The target is a bacterial Rho RNA-BD domain-containing protein.

Target sequence: MTAITPDMPTMQLLKIANDNHVGAIQLSEQDRAFLITILKEKAQDELEYGEEVEFEKVRLVRRVTGAVSIFFEKDEPPKPAKKKAAAEG

Starting antibody Fv, numbered sequentially along each chain: VH: QVQLQESGPGLVKPSETLSLTCTVSGGSISVYGWSWIRQPPGKGLEWIGYILYNGNTKYNPSLKSRVTISVDTAKNQFSLNLNSVTAADTAVYYCARVDIDESDYGDDTLSLDVWGQGTPVTVSS VL: DIVMTQSPLSLPVTPGEPASMSCRSSQSVLNSDGKNLLDWYLQKPGQSPQLLIYLASNRLSGVSDRFSGSGSGTNFTLKISRVEAEDVGVYYCMQSLQYPFTFGPGTKVDIK

Computed backbone of the complex, before any changes:
């Protein structure tokens, strides 16, 4: 039974995300989505462009655009960035 | 904070392979893309390609598969190999970090937000 | 390939006065999210390029508010409200909507 509230410290929320990722705890889909939303919102307020915060296998990165990316280590390799292909031979 | 530094030979003979390394300091290779760009003397910029930290690559078709970009996460480095060089490959070579903002529904956005100082390479007999 | 063109190729300027340059793409660089995948880079003499403006109109942190980018689709403008000596260099636009990423030929800004 894991409480997730917006006023928890970012590092505490990152630990919860890490523990769910590695299987140490089980979050419902709703709780995981809520956790990710809170983490991105807090990082957007707390990080400047190019800054990161991490706990073990989970990382948050403030992008140049101002968005926050969340990254989980040992995920499948990401595909190349989505772009419209040039006309091809 | 993050700094990129190119290294490699400044002179390469025609038909040989140009090999360059970019060392990333003050940050890790993870969660970014890493790109090579070149600039012939007195001319504009040409994108060569990039690699993501996990090994996925995309190259400029104009280089006709002569190019390979690779990453060494243990050394926090990425590299460029360009085979069968000619005088047309003489340029300053830059490495750059690619900051990717992934879109759920559209094209991802990418910017070359950190650049190395550049290393001049001459292809000559 | 998306062809990028820039004008003027050479832009002599007087310090304190405004400057304006344009970038055009052979096809729209507007993505499905309504963002223009068009960046501006400045290469000062003897230096590597540096990111100045991203997504057509957003200044990178630390870039003077004298710089402003505008435009959409195929036509983009970079303006400097009051030119300073440190603004000398070559300004490149780059599209990242499609592979390969392509740069314009540059606008060289010089004093006088």
């Amino acid at each position: 039974m894991t409480a997730i509230t917006p006023d928890m410290p970012t590092m505490q929320l990152l630990k919860i995300a890490n523990d769910n990722h590695v299987g140490a705890i089980q979050l419902s889909e709703q709780d995981r989505a809520f956790l990710i939303t809170i983490l991105k919102e807090k990082a957007q307020d707390e990080l400047e462009y190019g800054e990161e915060v991490e706990f073990e296998k989970v990382r948050l990165v403030r992008r140049v655009t101002g968005a926050v990316s969340i990254f989980f280590e040992k995920d499948e390799p990401p595909k190349p960035a989505k772009k419209k292909a040039a006309a091809e031979g | 904070q993050v700094q990129l530094q190119e290294s490699g030979p400044g002179l390469v003979k025609p038909s040989e392979t140009l090999s360059l390394t970019c060392t990333v300091s003050g940050g890790s290779i993870s969660v970014y893309g890493w790109s090579w760009i070149r600039q012939p003397p007195g001319k504009g910029l040409e994108w060569i390609g990039y690699i993501l930290y996990n090994g996925n690559t995309k190259y400029n078709p104009s280089l006709k598969s002569r190019v390979t970009i690779s990453v060494d996460t243990a050394k926090n480095q990425f590299s460029l190999n360009l085979n069968s060089v000619t005088a047309a490959d003489t340029a300053v070579y830059y490495c750059a970090r690619v900051d990717i903002d992934e879109s759920d529904y559209g094209d991802d956005t990418l910017s070359l937000d950190v650049w190395g100082q550049g290393t001049p390479v001459t292809v000559s007999s | 390939d998306i062809v990028m063109t820039q004008s003027p190729l050479s832009l002599p300027v007087t310090p304190g006065e405004p400057a304006s340059m344009s970038c055009r793409s052979s096809q729209s660089v507007l993505n499905s999210d309504g963002k223009n995948l068009l960046d501006w880079y400045l290469q000062k003499p003897g230096q590597s390029p540096q990111l100045l403006i991203y997504l057509a109109s957003n200044r990178l942190s630390g870039v003077s508010d004298r710089f402003s980018g505008s435009g959409s689709g195929t036509n983009f403008t970079l303006k400097i409200s009051r030119v300073e000596a440190e603004d000398v260099g070559v300004y490149y636009c780059m599209q990242s909507l499609q592979y390969p990423f392509t740069f314009g030929p540059g606008t060289k800004v010089d004093i006088k």

All structures here are computed, and the effect of each swap is inferred from those predictions rather than measured.

The first variant puts leucine in place of heavy-chain Ser30, serine in place of heavy-chain Gly106, lysine in place of heavy-chain Asp108 and asparagine in place of light-chain Leu97. It is a predicted loss, with no reliable bound structure. Originally, Ser30 hydrogen-bonds to target Arg59, while Gly106, Asp108 and Leu97 meet the target's lysine-rich tail. Reversing the charge of Asp108 would forfeit its salt bridge to target Lys82, though no single swap can be blamed.

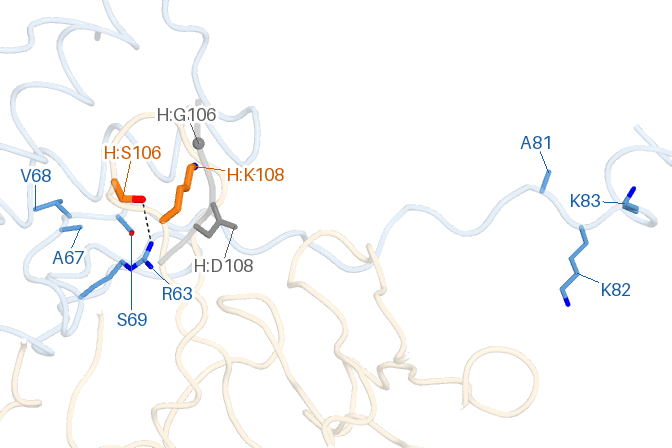
Lysine in place of heavy-chain Asp108 and serine in place of Gly106, with target Ala81, Lys82 and Lys83; old side chains are gray, new ones orange and target residues blue. Throughout, dashed lines are the polar contacts of just the one model drawn; some don't hold up in repeat predictions, and the text doesn't count them.

Aspartate in place of heavy-chain Ser30, isoleucine in place of heavy-chain Leu52, and arginine in place of both heavy-chain Asp108 and light-chain Tyr54 are together predicted to diminish binding. The antibody's placement becomes uncertain. Position 108 again turns positive beside target lysines, and the framework gives up a tyrosine that rests against target Val64 and Thr65 and hydrogen-bonds to the Val64 backbone. Either could contribute.

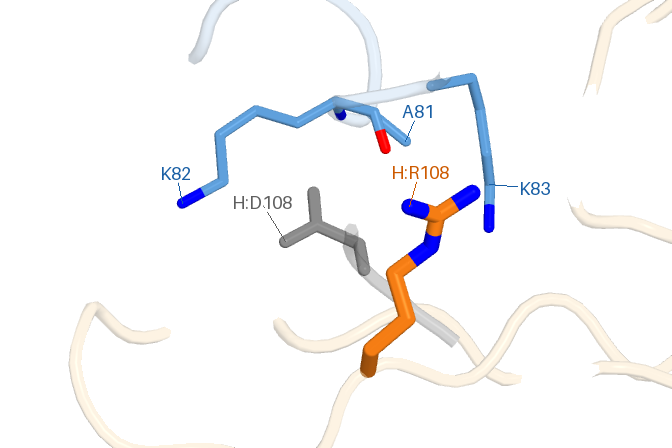
Arginine in place of heavy-chain Asp108, overlaid on the earlier pose with target Ala81, Lys82 and Lys83.

In the heavy chain, isoleucine in place of Asp99 with glutamate in place of Asp107 is predicted to destabilize the complex. The new contacts cannot be assigned. Asp99 forms a salt bridge with target Arg63 and a hydrogen bond to the target Val64 backbone, neither of which an isoleucine side chain can supply. Glutamate preserves the charge of Asp107, which lies against target Lys83.

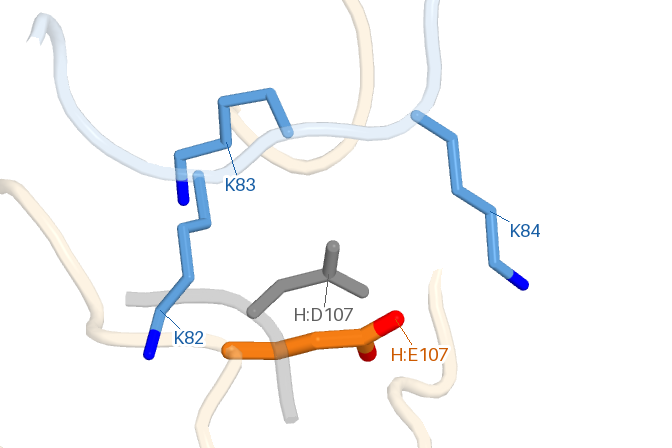
Glutamate in place of heavy-chain Asp107, overlaid on the earlier pose with target Lys82, Lys83 and Lys84.

The next variant has aspartate in place of heavy-chain Tyr32, histidine in place of heavy-chain Ser111, isoleucine in place of light-chain Lys35 and asparagine in place of light-chain Gln98. The result is a predicted loss, without a settled binding mode. Beforehand, Tyr32 and Ser111 only graze the target, Lys35 has no steady partner, and Gln98 leans on target Lys84. These modest contacts do not explain the outcome.

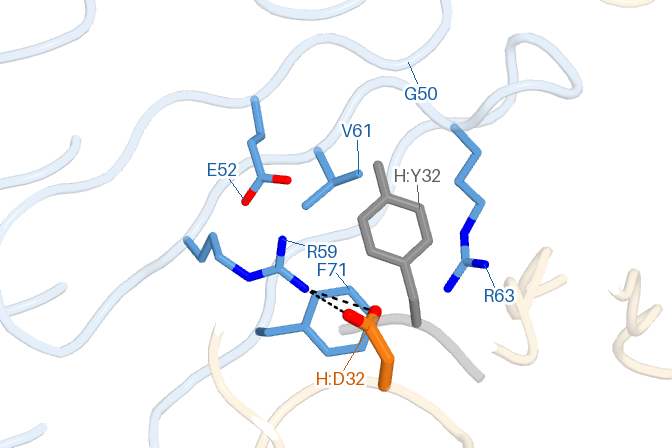
Aspartate in place of heavy-chain Tyr32, with target Glu52, Val61 and Arg63.

Isoleucine in place of light-chain Leu55, on its own, is predicted to diminish binding. Leu55 only brushes target Thr65, yet the variant cannot be placed with confidence. Branching nearer the backbone may suit this CDR-L2 position poorly, but the contacts offer no clear cause. The starting design remains the running best.

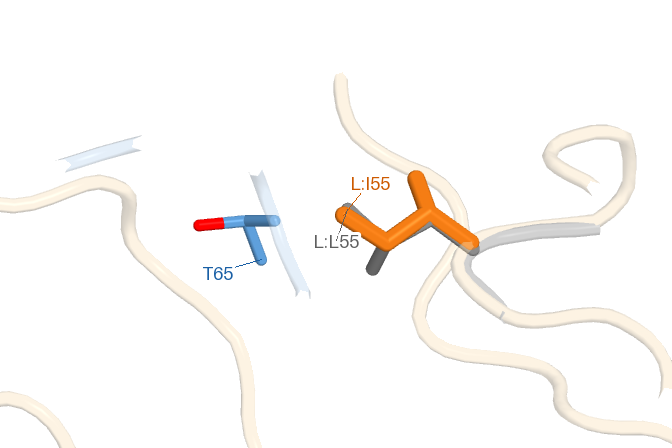
Isoleucine in place of light-chain Leu55, overlaid on the earlier pose with target Thr65.

Serine in place of heavy-chain Val31 brings a large predicted gain. In CDR-H1, valine sits against target Val61 and Phe71. Serine gives up Phe71 but keeps Val61 and a backbone hydrogen bond to target Arg63, and adds hydrogen bonds to target Glu52 and Arg59. A hydroxyl probably suits these charged strand residues better than a methyl group does. The antibody also shifts: the heavy-chain Ser30 backbone bonds to target Arg59, while heavy-chain Tyr50, Tyr53 and Asn54 lose contacts with target Ala81, Pro78 and Pro77, respectively. This variant becomes the running best.

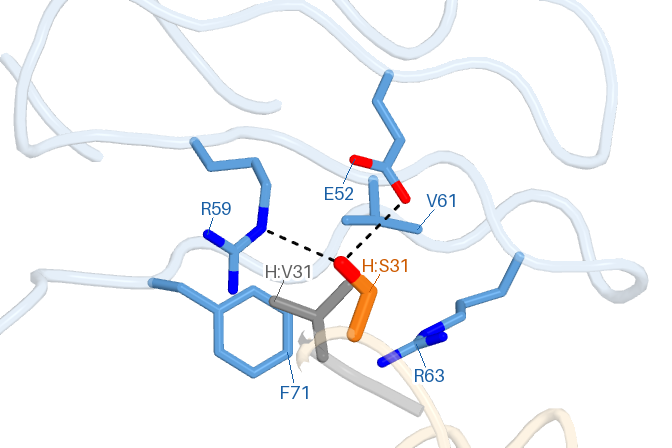
Serine in place of heavy-chain Val31, with target Glu52, Arg59, Val61, Arg63 and Phe71.

Valine in place of heavy-chain Ile100 leaves predicted binding essentially unchanged. Both residues hydrogen-bond to target Arg63 through their backbone, which may be why trimming the side chain matters little. Neighboring heavy-chain Asp101 gains packing against target Thr65, but the swap is not kept.

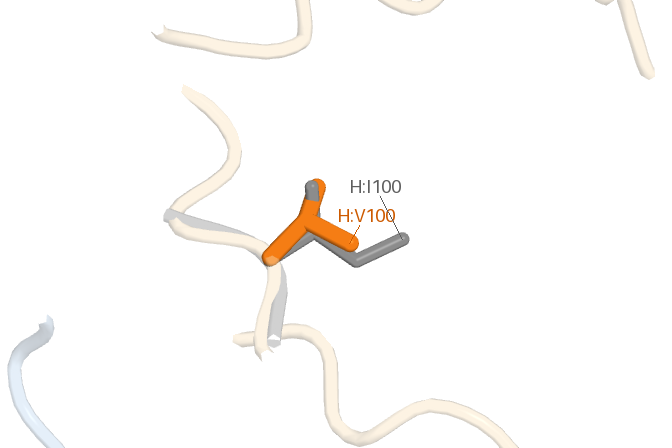
Valine in place of heavy-chain Ile100, with no target residue near enough to draw.

Pairing valine in place of heavy-chain Ile100 with histidine in place of heavy-chain Ser111 is predicted to stabilize the complex. Where serine scarcely reaches target Val64, the larger histidine ring packs against it. The pose shifts, Val100 keeps the backbone bond to target Arg63, and heavy-chain Asp101 again meets target Thr65. Since valine alone is neutral, histidine probably supplies the gain, at least in this pairing. Both CDR-H3 swaps enter the running best.

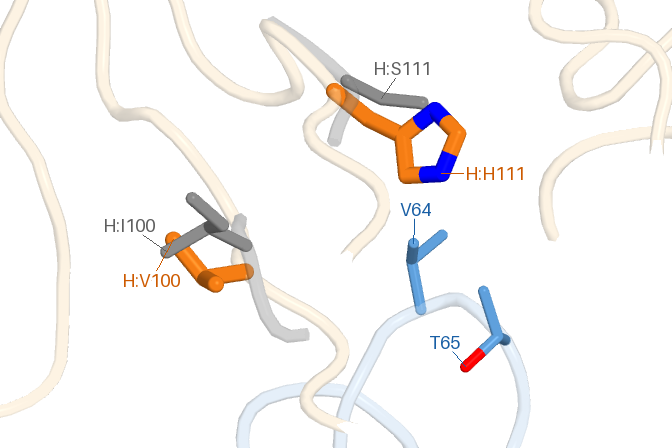
Valine in place of heavy-chain Ile100 and histidine in place of Ser111, compared in the new pose with target Val64 and Thr65.

A large predicted loss follows from aspartate in place of heavy-chain Ser31 with tyrosine in place of heavy-chain Val100. No dependable arrangement emerges. Aspartate would put negative charge beside target Glu52, one of serine's hydrogen-bond partners, and tyrosine might crowd the backbone contact with target Arg63. The two effects cannot be separated.

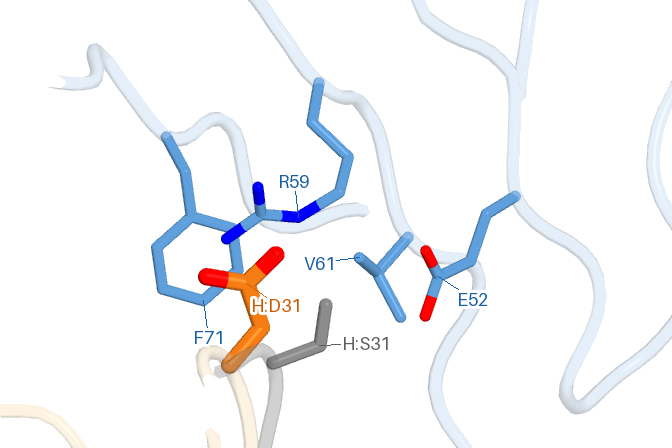
Aspartate in place of heavy-chain Ser31, overlaid on the earlier pose with target Glu52, Arg59, Val61 and Phe71.

Four heavy-chain swaps come together next: threonine in place of Ser31, isoleucine in place of Thr57, threonine in place of Asp101 and asparagine in place of Tyr105. They are predicted to boost binding. Thr31 loses the hydrogen bond to target Arg59 but retains the contacts with Glu52, Val61 and Arg63 and recovers Phe71, plausibly by combining serine's hydroxyl with valine's shape. Thr101 packs and hydrogen-bonds with target Thr65 as aspartate did, and positions 57 and 105 have no steady target contact before or after. Heavy-chain Asp99 loses its salt bridge to target Arg63. The gain belongs to the set, and all four swaps are carried forward.

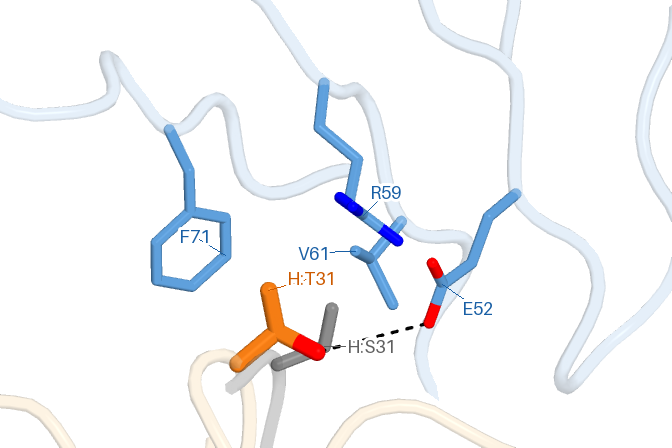
Threonine in place of heavy-chain Ser31, with target Glu52, Arg59, Val61 and Phe71.

Threonine in place of heavy-chain Ser28 with proline in place of heavy-chain Tyr32 is predicted to destabilize the complex severely, leaving its geometry in doubt. In the running best, Ser28 skims target Glu52 and Arg59, and Tyr32 rests on target Val61. Proline removes the aromatic ring and may distort the loop beside heavy-chain Thr31.

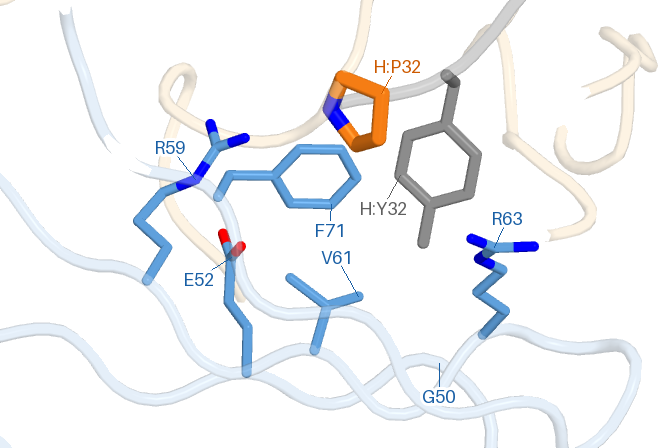
Proline in place of heavy-chain Tyr32, with target Glu52, Val61 and Arg63.

With leucine in place of heavy-chain Thr31 and threonine in place of light-chain Tyr54, the outcome is a predicted loss. Leucine packs against target Glu52, Arg59, Val61 and Phe71 but lacks the hydrogen bond to Glu52. The shorter Thr54 hardly reaches target Val64 and Thr65 and loses the bond to the Val64 backbone. Heavy-chain Tyr32 also leaves target Val61. New contacts, including a salt bridge from heavy-chain Glu102 to target Arg63, apparently do not compensate.

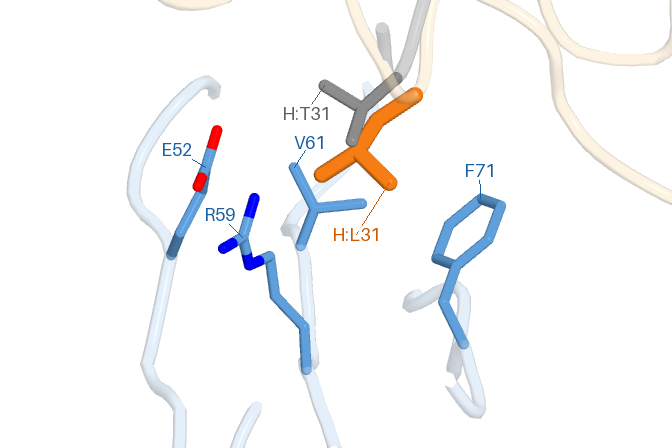
Leucine in place of heavy-chain Thr31, compared in the new pose with target Glu52, Arg59, Val61 and Phe71.

Arginine in place of heavy-chain Tyr32, as the only swap, is predicted to diminish binding sharply. There is no trustworthy pose to inspect, but plausible causes are the loss of ring packing on target Val61 and a new positive charge near target Arg63.

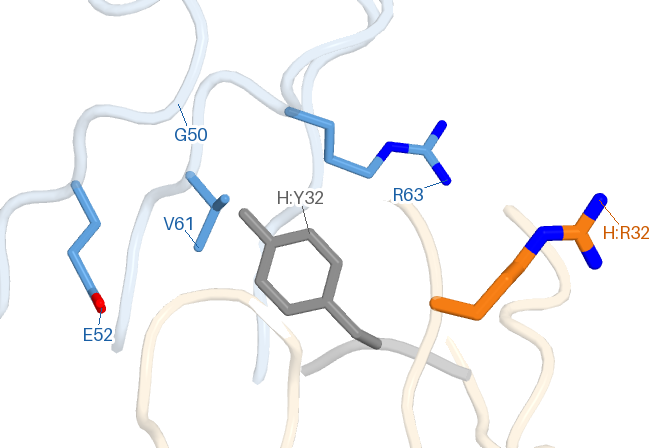
Arginine in place of heavy-chain Tyr32, with target Gly50, Glu52, Val61 and Arg63.

Aspartate in place of heavy-chain Tyr53 and histidine in place of light-chain Leu55 give a large predicted loss and an unresolved binding mode. Tyr53 lies against target Phe71, an aromatic surface that a small charged group would probably cover poorly. Leu55 makes only glancing contact with target Thr65, but its earlier sensitivity suggests it could also contribute.

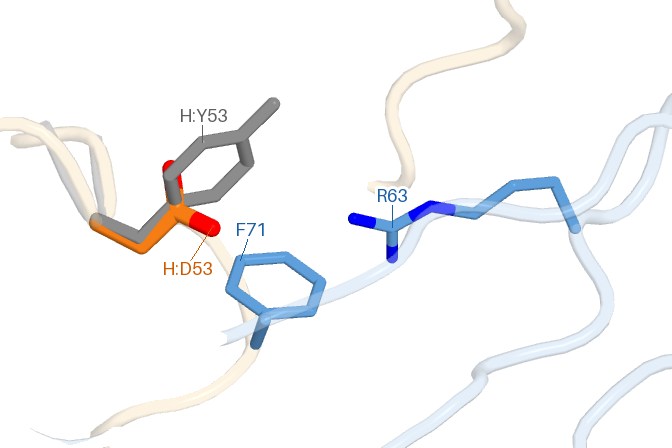
Aspartate in place of heavy-chain Tyr53, overlaid on the earlier pose with target Arg63 and Phe71.

Aspartate in place of heavy-chain Tyr32 with isoleucine in place of heavy-chain Val100 is predicted to destabilize the complex greatly. The antibody moves, and both Asp32 and heavy-chain Glu102 form salt bridges with target Arg63, while Ile100 keeps its backbone bond. Because isoleucine and valine were interchangeable earlier, losing the tyrosine against target Val61 is the likelier cause, despite the added charge pairs.

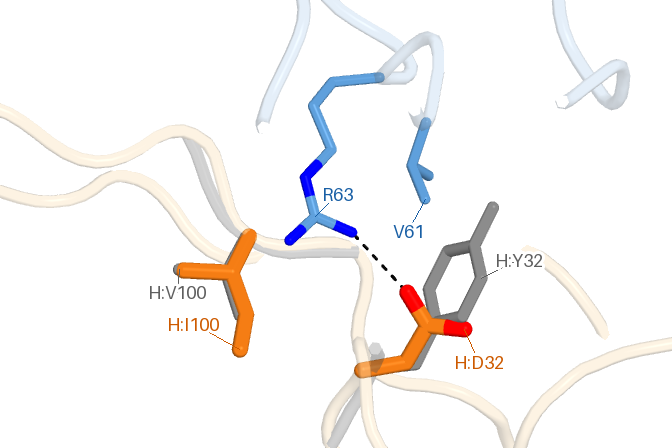
Aspartate in place of heavy-chain Tyr32 and isoleucine in place of Val100, compared in the new pose with target Val61 and Arg63.

The best design overall carries heavy-chain Thr31, Ile57, Val100, Thr101, Asn105 and His111, with the light chain unchanged. It is a large predicted gain over the start, and its interface is modelled with confidence.

Final sequence: VH: QVQLQESGPGLVKPSETLSLTCTVSGGSISTYGWSWIRQPPGKGLEWIGYILYNGNIKYNPSLKSRVTISVDTAKNQFSLNLNSVTAADTAVYYCARVDVTESDNGDDTLHLDVWGQGTPVTVSS VL: DIVMTQSPLSLPVTPGEPASMSCRSSQSVLNSDGKNLLDWYLQKPGQSPQLLIYLASNRLSGVSDRFSGSGSGTNFTLKISRVEAEDVGVYYCMQSLQYPFTFGPGTKVDIK

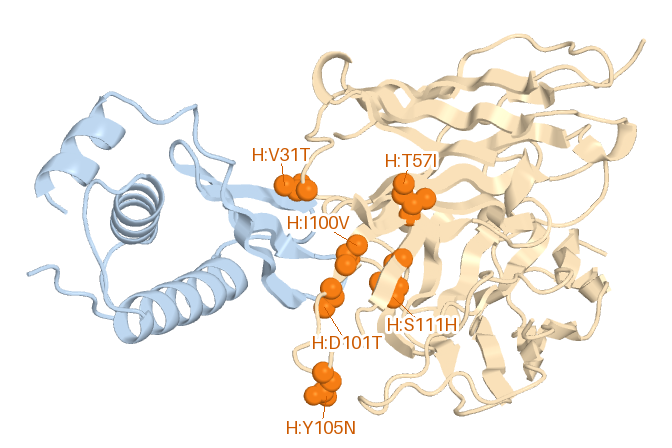
The whole final complex, with the target pale blue, the antibody pale orange and side chains that differ from the start as orange spheres.

The predictions favor a binder that covers the target's strand surface at Glu52, Val61, Arg63 and Phe71 and its loop residues Tyr49, Val64 and Thr65. The initial contacts with the lysine-rich tail are absent from the final interface. Heavy-chain position 31 does best with a small hydroxyl-bearing side chain that reaches target Glu52, supported by heavy-chain Tyr32 on target Val61 and heavy-chain Tyr53 on target Phe71.

In CDR-H3, the favored arrangement has Asp99 bonding to the target Val64 backbone, valine or isoleucine at 100 offering its backbone to target Arg63, a small polar residue at 101 bonding to target Thr65, and His111 covering target Val64. Light-chain Tyr54 engages the same loop, while heavy-chain Asp113 and light-chain Leu60 give target Tyr49 a hydrogen bond and a nonpolar contact.

The predictions disfavor charged replacements for heavy-chain Tyr32 and even a conservative change at light-chain Leu55. With less certainty, since the swaps came in groups, they also disfavor aspartate or leucine at heavy-chain 31, proline at 32, isoleucine at 99, positive charge at 108, and removal of the rings of heavy-chain Tyr53 or light-chain Tyr54. Extra salt bridges to target Arg63 appear to be no substitute for aromatic packing and well-placed hydrogen bonds.